# A nanobody against a bacterial DUF4258 protein

The starting design was a 126-residue nanobody, modelled with all three of its CDR loops against the target, a bacterial DUF4258 domain-containing protein. All structures and binding outcomes described here came from computation; none was measured.

Target sequence: MPTFLSYKEDKMSSFEPPYFEIVTPLGIKVRTTLSHWTKIITIKHPIMAGQENIVKQTLQFPTEIRRSKTDLDVYLYYKYQLPYFVCVVAKHLNRDGFIITAYRTNNIKRGDLIWTT

Starting nanobody: QVQLQESGGGLVQAGGSLRLSCAASGNTISGYQMGWYRQAPGKERELVASISSSRNTKYADSVKGRFTISRDNAKNTVYLQMNSLKPEDTAVYYCAAQDFYYDDDSPEPVPEYEYWGQGTQVTVSS

Residues are numbered sequentially along each chain, not by an antibody scheme. The binder's Q33 in CDR1, together with S52, S53, S54, N56 and K58 in CDR2, gathered around the target loop running from S68 to D73. CDR3 spread more widely, laying Y101 against target F4, Y102 against target V74 and I100, and D104 against target K44. In each round, a script made one or two swaps in the running best.

## CDR2 and the span of CDR3

Round 1 combined N56Q in CDR2 with Y101I in CDR3, and predicted binding was improved. N56 had hydrogen-bonded to target L72, D73 and Y75, whereas the longer glutamine reached target R67 instead. Isoleucine kept the tyrosine's nonpolar contact with target F4. Next to it, binder Y102 lost touch with target Y7 but formed a main-chain hydrogen bond with L5 in a target strand. Neither swap could be credited alone, and both entered the running best.

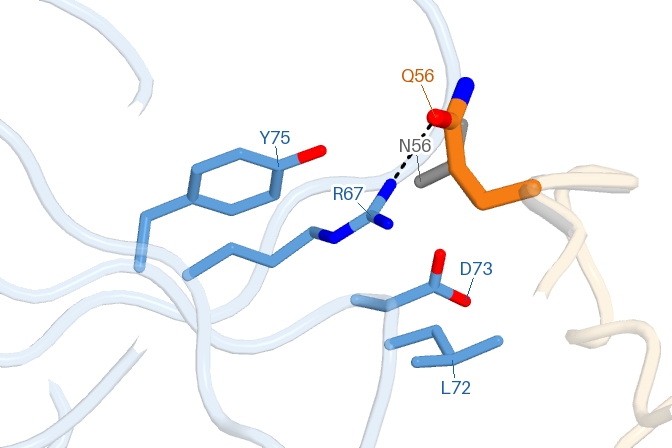
N56Q is shown with target R67, L72, D73 and Y75, the old side chain in gray, the new in orange and target residues in blue. Each close-up shows one of several predicted models, with close polar atoms joined by dashes; the discussion ignores those that don't recur across predictions.

Round 2 made D105K and E108V in CDR3, a pair strongly disfavored by the calculation. D105 had only grazed target T3, but E108 had hydrogen-bonded to target S68, K69 and T70. The variant could not be placed reliably and was dropped. Valine cannot make those side-chain bonds, and lysine added positive charge near a lysine-rich surface, so either swap might have been responsible.

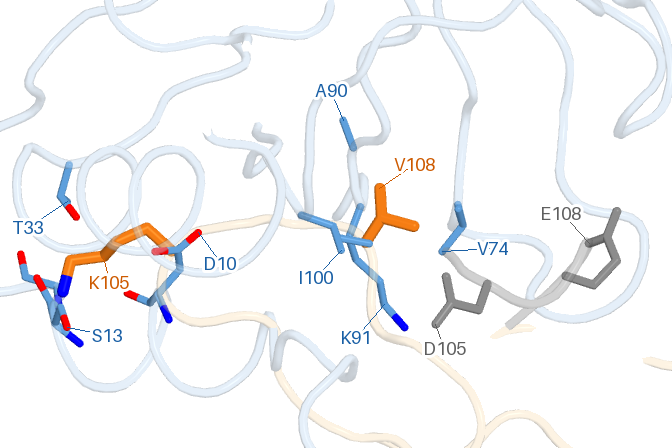
E108V and D105K are shown with the variant laid onto the earlier pose, with target residues including T33, V74, K91 and I100.

In round 3, the CDR2 swap K58I was inferior by the score. Isoleucine still rested against target L72 but had no amino group to replace the lysine's hydrogen bond to the backbone of target K69. That loss probably explained the decline, and lysine stayed.

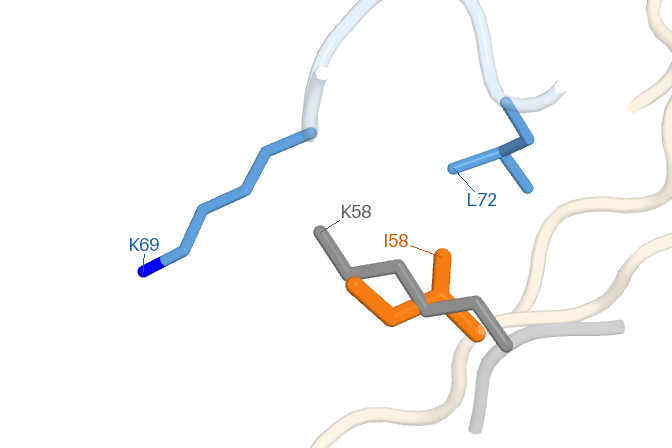
K58I is shown beside target K69 and L72.

Round 4 tried S52T, also in CDR2, and predicted binding was sharply reduced. Serine had lain against target L72 while hydrogen-bonding to D73. Threonine retains a hydroxyl, yet the model found no dependable placement for the variant, suggesting too little room for an added methyl group. The swap was discarded.

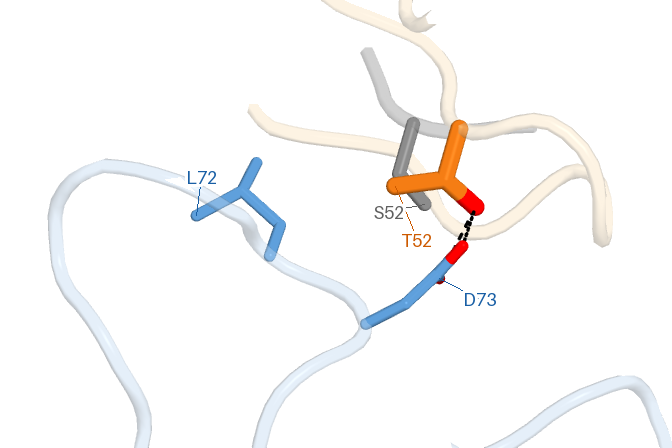
S52T is shown beside target L72 and D73.

Round 5 paired D99E with I101Y in CDR3, and the result was far inferior by the score. D99 had formed a salt bridge with target K8, and I101 had touched target F4. The variant's position was uncertain, and neither swap was kept. The earlier contacts offered little explanation, since glutamate preserves the charge and tyrosine had occupied position 101 at the start.

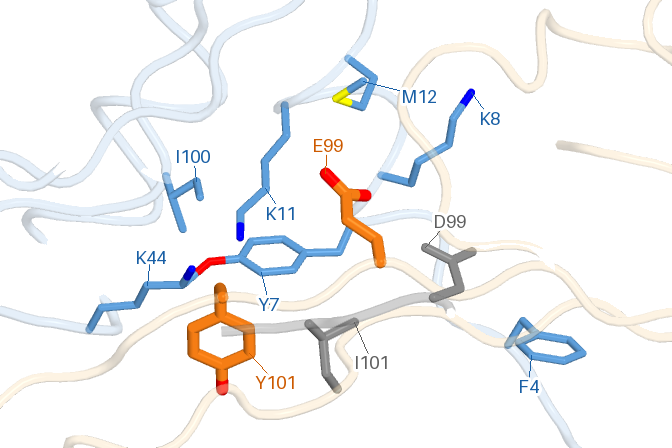
I101Y and D99E are shown with target residues including F4, Y7, K8 and K44.

## CDR3 near target R110, and the neighboring loops

With P107G in round 6, predicted binding was greatly improved. Proline had leaned on target R110, while glycine only brushed target V89, I100, T101 and R110. Elsewhere, binder Q56, Y102 and D105 gained hydrogen bonds to target Y75, K91 and H45, respectively. Binder D104 lost its bond to H45, and E108 lost those to S68 and T70. Since glycine itself touched so little, its small size and backbone freedom probably let CDR3 settle differently. This variant became the running best.

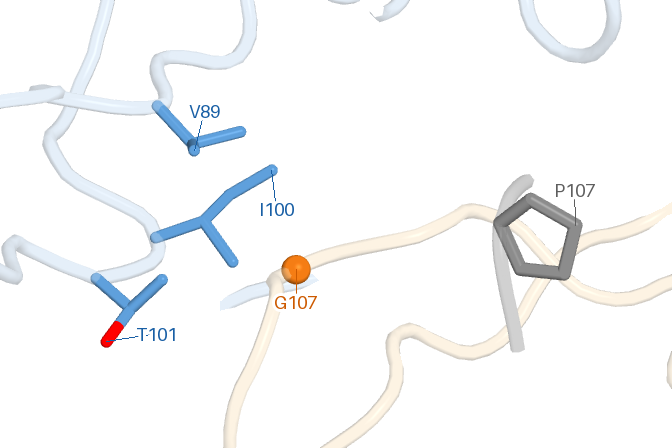
P107G is shown near target V89, I100 and T101, with the old binder laid onto the new pose.

Round 7 brought together Q33V in CDR1 and F100R in CDR3, and the calculation heavily disfavored them. Q33 had hydrogen-bonded to the backbone of target T70 and L72, and F100 had covered target T70 and D71. Valine removed the bonding amide, while arginine replaced an aromatic ring with a flexible, charged chain. No trustworthy complex emerged, and the pair was dropped with their effects unseparated.

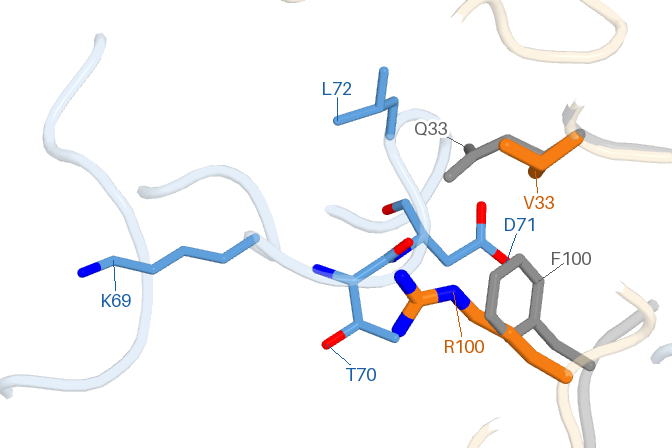
F100R and Q33V are shown near target K69, T70, D71 and L72, with the variant laid onto the earlier pose.

Round 8 made R55G in CDR2 and left predicted binding essentially unchanged. Neither residue touched the target consistently, which probably explained why so large a side chain could be removed with little effect. The running best retained arginine.

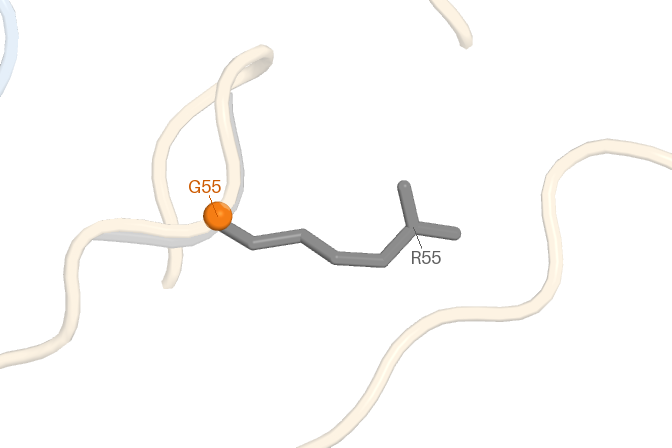
R55G is shown with no target residue close enough to be drawn.

The CDR3 swap S106P, in round 9, was markedly inferior by the score. The serine's backbone had hydrogen-bonded to target R110, whereas proline rested against target Y103. CDR2 lost contacts too: the backbone bond from S54 to target D73, and those of Q56 with target L72 and Y75. The rigid ring may have reshaped CDR3 enough to shift the whole binder. It was not adopted.

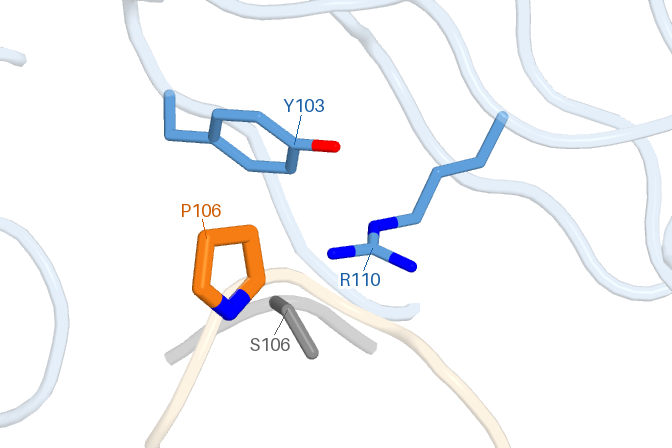
S106P is shown beside target Y103 and R110.

In round 10, G107L reduced predicted binding severely. Glycine had sat lightly against target V89, I100, T101 and R110, and with leucine the binder had no well-defined placement. Together with the earlier proline, this suggested that the position needed minimal bulk or a backbone shape best suited to glycine, despite its partly nonpolar surroundings. Glycine remained.

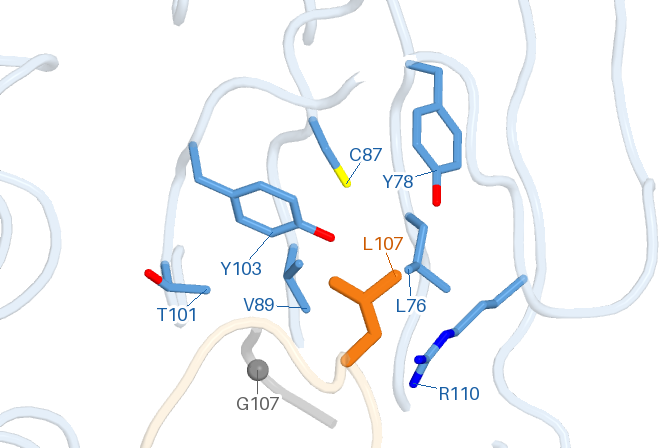
G107L is shown among target residues including L76, V89, T101, Y103 and R110.

Round 11 tested S106A, which was disfavored by the calculation. Alanine merely skimmed target R110, without the backbone hydrogen bond. Binder Y102 gained contact with target V89 and T101, and E108 bonded to target S68 again, but the bonds from binder Q56, T57 and Y102 to target Y75, R67 and D71, respectively, disappeared. Because alanine has the same backbone groups as serine, the hydroxyl may have helped indirectly by shaping the loop. Serine was kept.

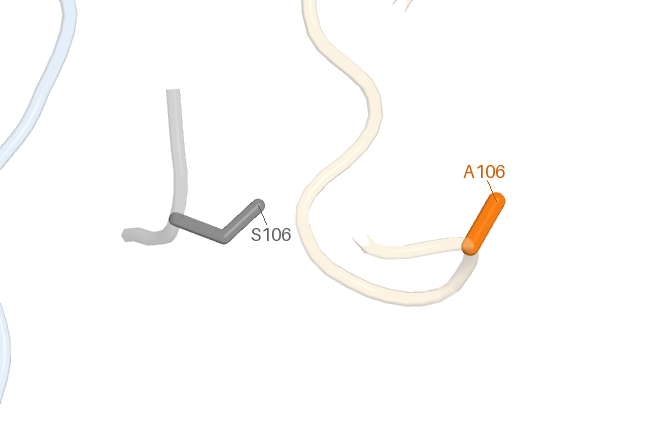
S106A is shown with the old binder laid onto the new pose and no target residue near enough to be drawn.

## The target's 68–73 loop and helical face

Round 12 made Q33A alone in CDR1, and it proved far inferior by the score. Alanine could not replace the glutamine's hydrogen bonds to the backbone of target T70 and L72, and offered less surface to L72. The model could not settle on a placement, and the swap was rejected. Loss of the amide was a plausible cause, and may also have contributed in round 7.

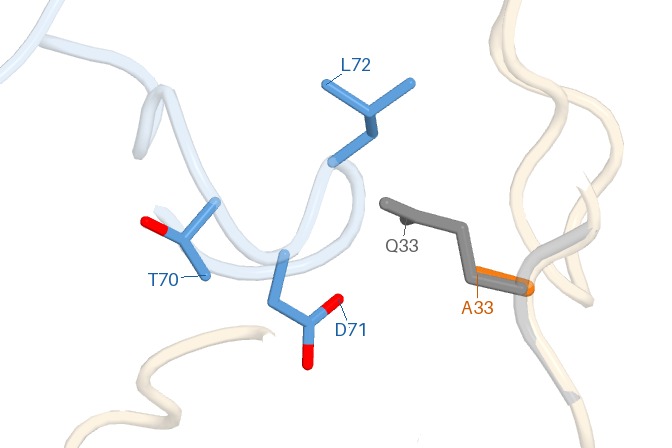
Q33A is shown near target T70, D71 and L72, with the variant laid onto the earlier pose.

When round 13 tried D99E by itself in CDR3, predicted binding was about the same. By this stage D99 had no persistent partner on the target, and the longer glutamate restored a salt bridge to target K8. Exposed ion pairs often contribute little because water competes for both charges, which may have applied here. The result cast suspicion on I101Y or the combination in round 5, although the surrounding design had since changed. Aspartate stayed.

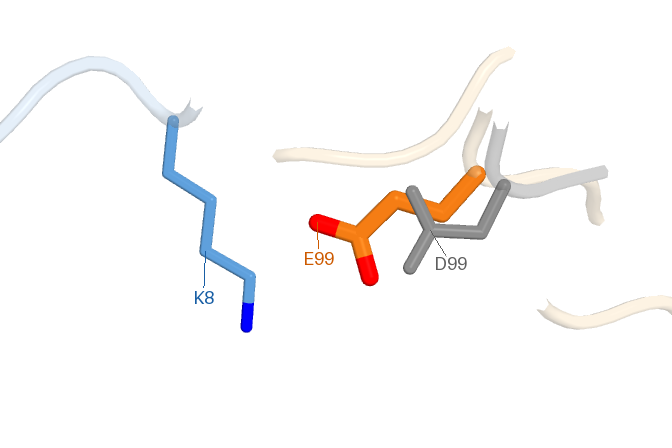
D99E is shown beside target K8.

Round 14 introduced S54P in CDR2, and the calculation strongly disfavored it. Serine had hydrogen-bonded to target D73 through both its side chain and its backbone. Proline has neither a hydroxyl nor a backbone NH, which probably accounted for the lack of a reliable modelled complex. The running best was left as it was.

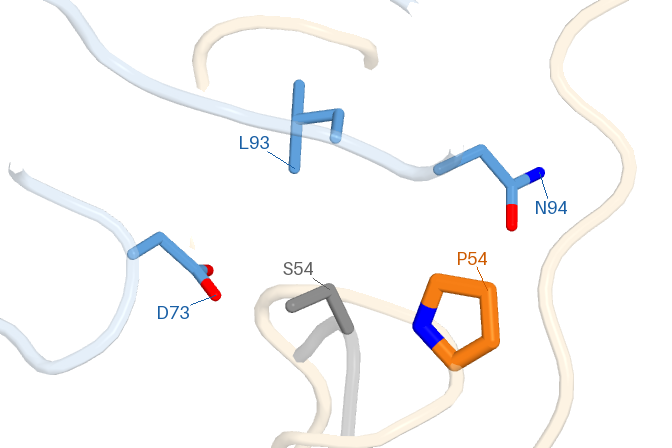
S54P is shown near target D73, L93 and N94.

In round 15, the CDR3 swap D104L was superior by the score. Aspartate had touched target F4 and formed a salt bridge with K44. Leucine instead nestled against target T3 and the helix residues K39, I43 and K44, while its backbone hydrogen-bonded to target T3 and T101. Binder I101 and D105 gained contact with target S6 and K44, respectively, although Q56 lost its bond to target Y75. Lysines have long hydrocarbon stems, and covering these along with I43 apparently outweighed the lost ion pair. Leucine was carried forward.

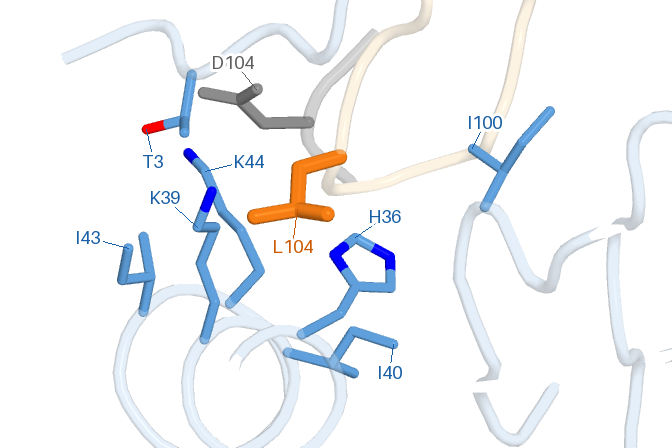
D104L is shown with target residues including T3, K39, I43 and K44.

Round 16 coupled S53A in CDR2 with S106I in CDR3, and predicted binding was much reduced. S53 had hydrogen-bonded to target D73, and the backbone of S106 to target R110. Both hydroxyls were gone, and the variant could not be positioned with confidence. Earlier results at position 106 made isoleucine a suspect, but S53A was never tested alone. Neither swap was retained.

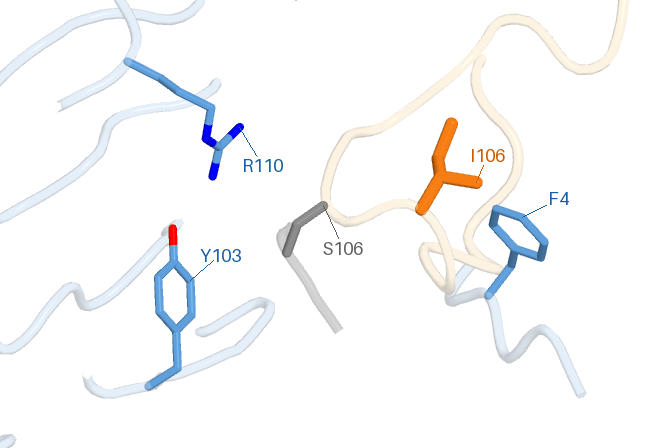
S106I is shown near target F4, Y103 and R110, with the variant laid onto the earlier pose.

## The whole interface

The best design overall came from round 15 and carried N56Q, Y101I, D104L and P107G. It was far superior to the start by the score, and its interface was modelled with confidence.

Final nanobody: QVQLQESGGGLVQAGGSLRLSCAASGNTISGYQMGWYRQAPGKERELVASISSSRQTKYADSVKGRFTISRDNAKNTVYLQMNSLKPEDTAVYYCAAQDFIYDLDSGEPVPEYEYWGQGTQVTVSS

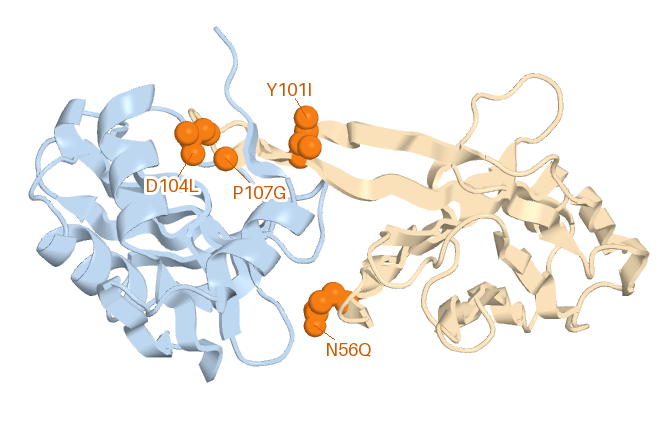
The whole final complex is shown with the target in pale blue, the binder in pale orange and the side chains that differ from the start as orange spheres.

Around target L72 and D73, the predictions favored precisely sized polar side chains: glutamine at binder position 33 to bond with the loop's backbone, and serines at 52 and 54 to meet D73. S53 also bonded to D73, and Q56 reached target R67, though neither was tested in isolation. Lysine was preferred to isoleucine at 58, even though only its contact with L72 remained in the final model.

In CDR3, the favored design set nonpolar surface against the target: F100 and P109 at T70 and D71, I101 at F4, and L104 at I43 and the adjacent lysine stems. Binder Y102 lay against target V74 and I100 while hydrogen-bonding to D71 and K91. Near target R110, the calculation preferred serine at 106 and glycine at 107, with E108 supplying a salt bridge.

The predictions argued against extra bulk at 52 or 107, proline at 54, and nonpolar replacements at 33 or 106, and were largely indifferent to the single swaps at 55 and 99. Overall, they favored close fit and backbone hydrogen bonding over simply pairing acidic side chains with the target's lysines.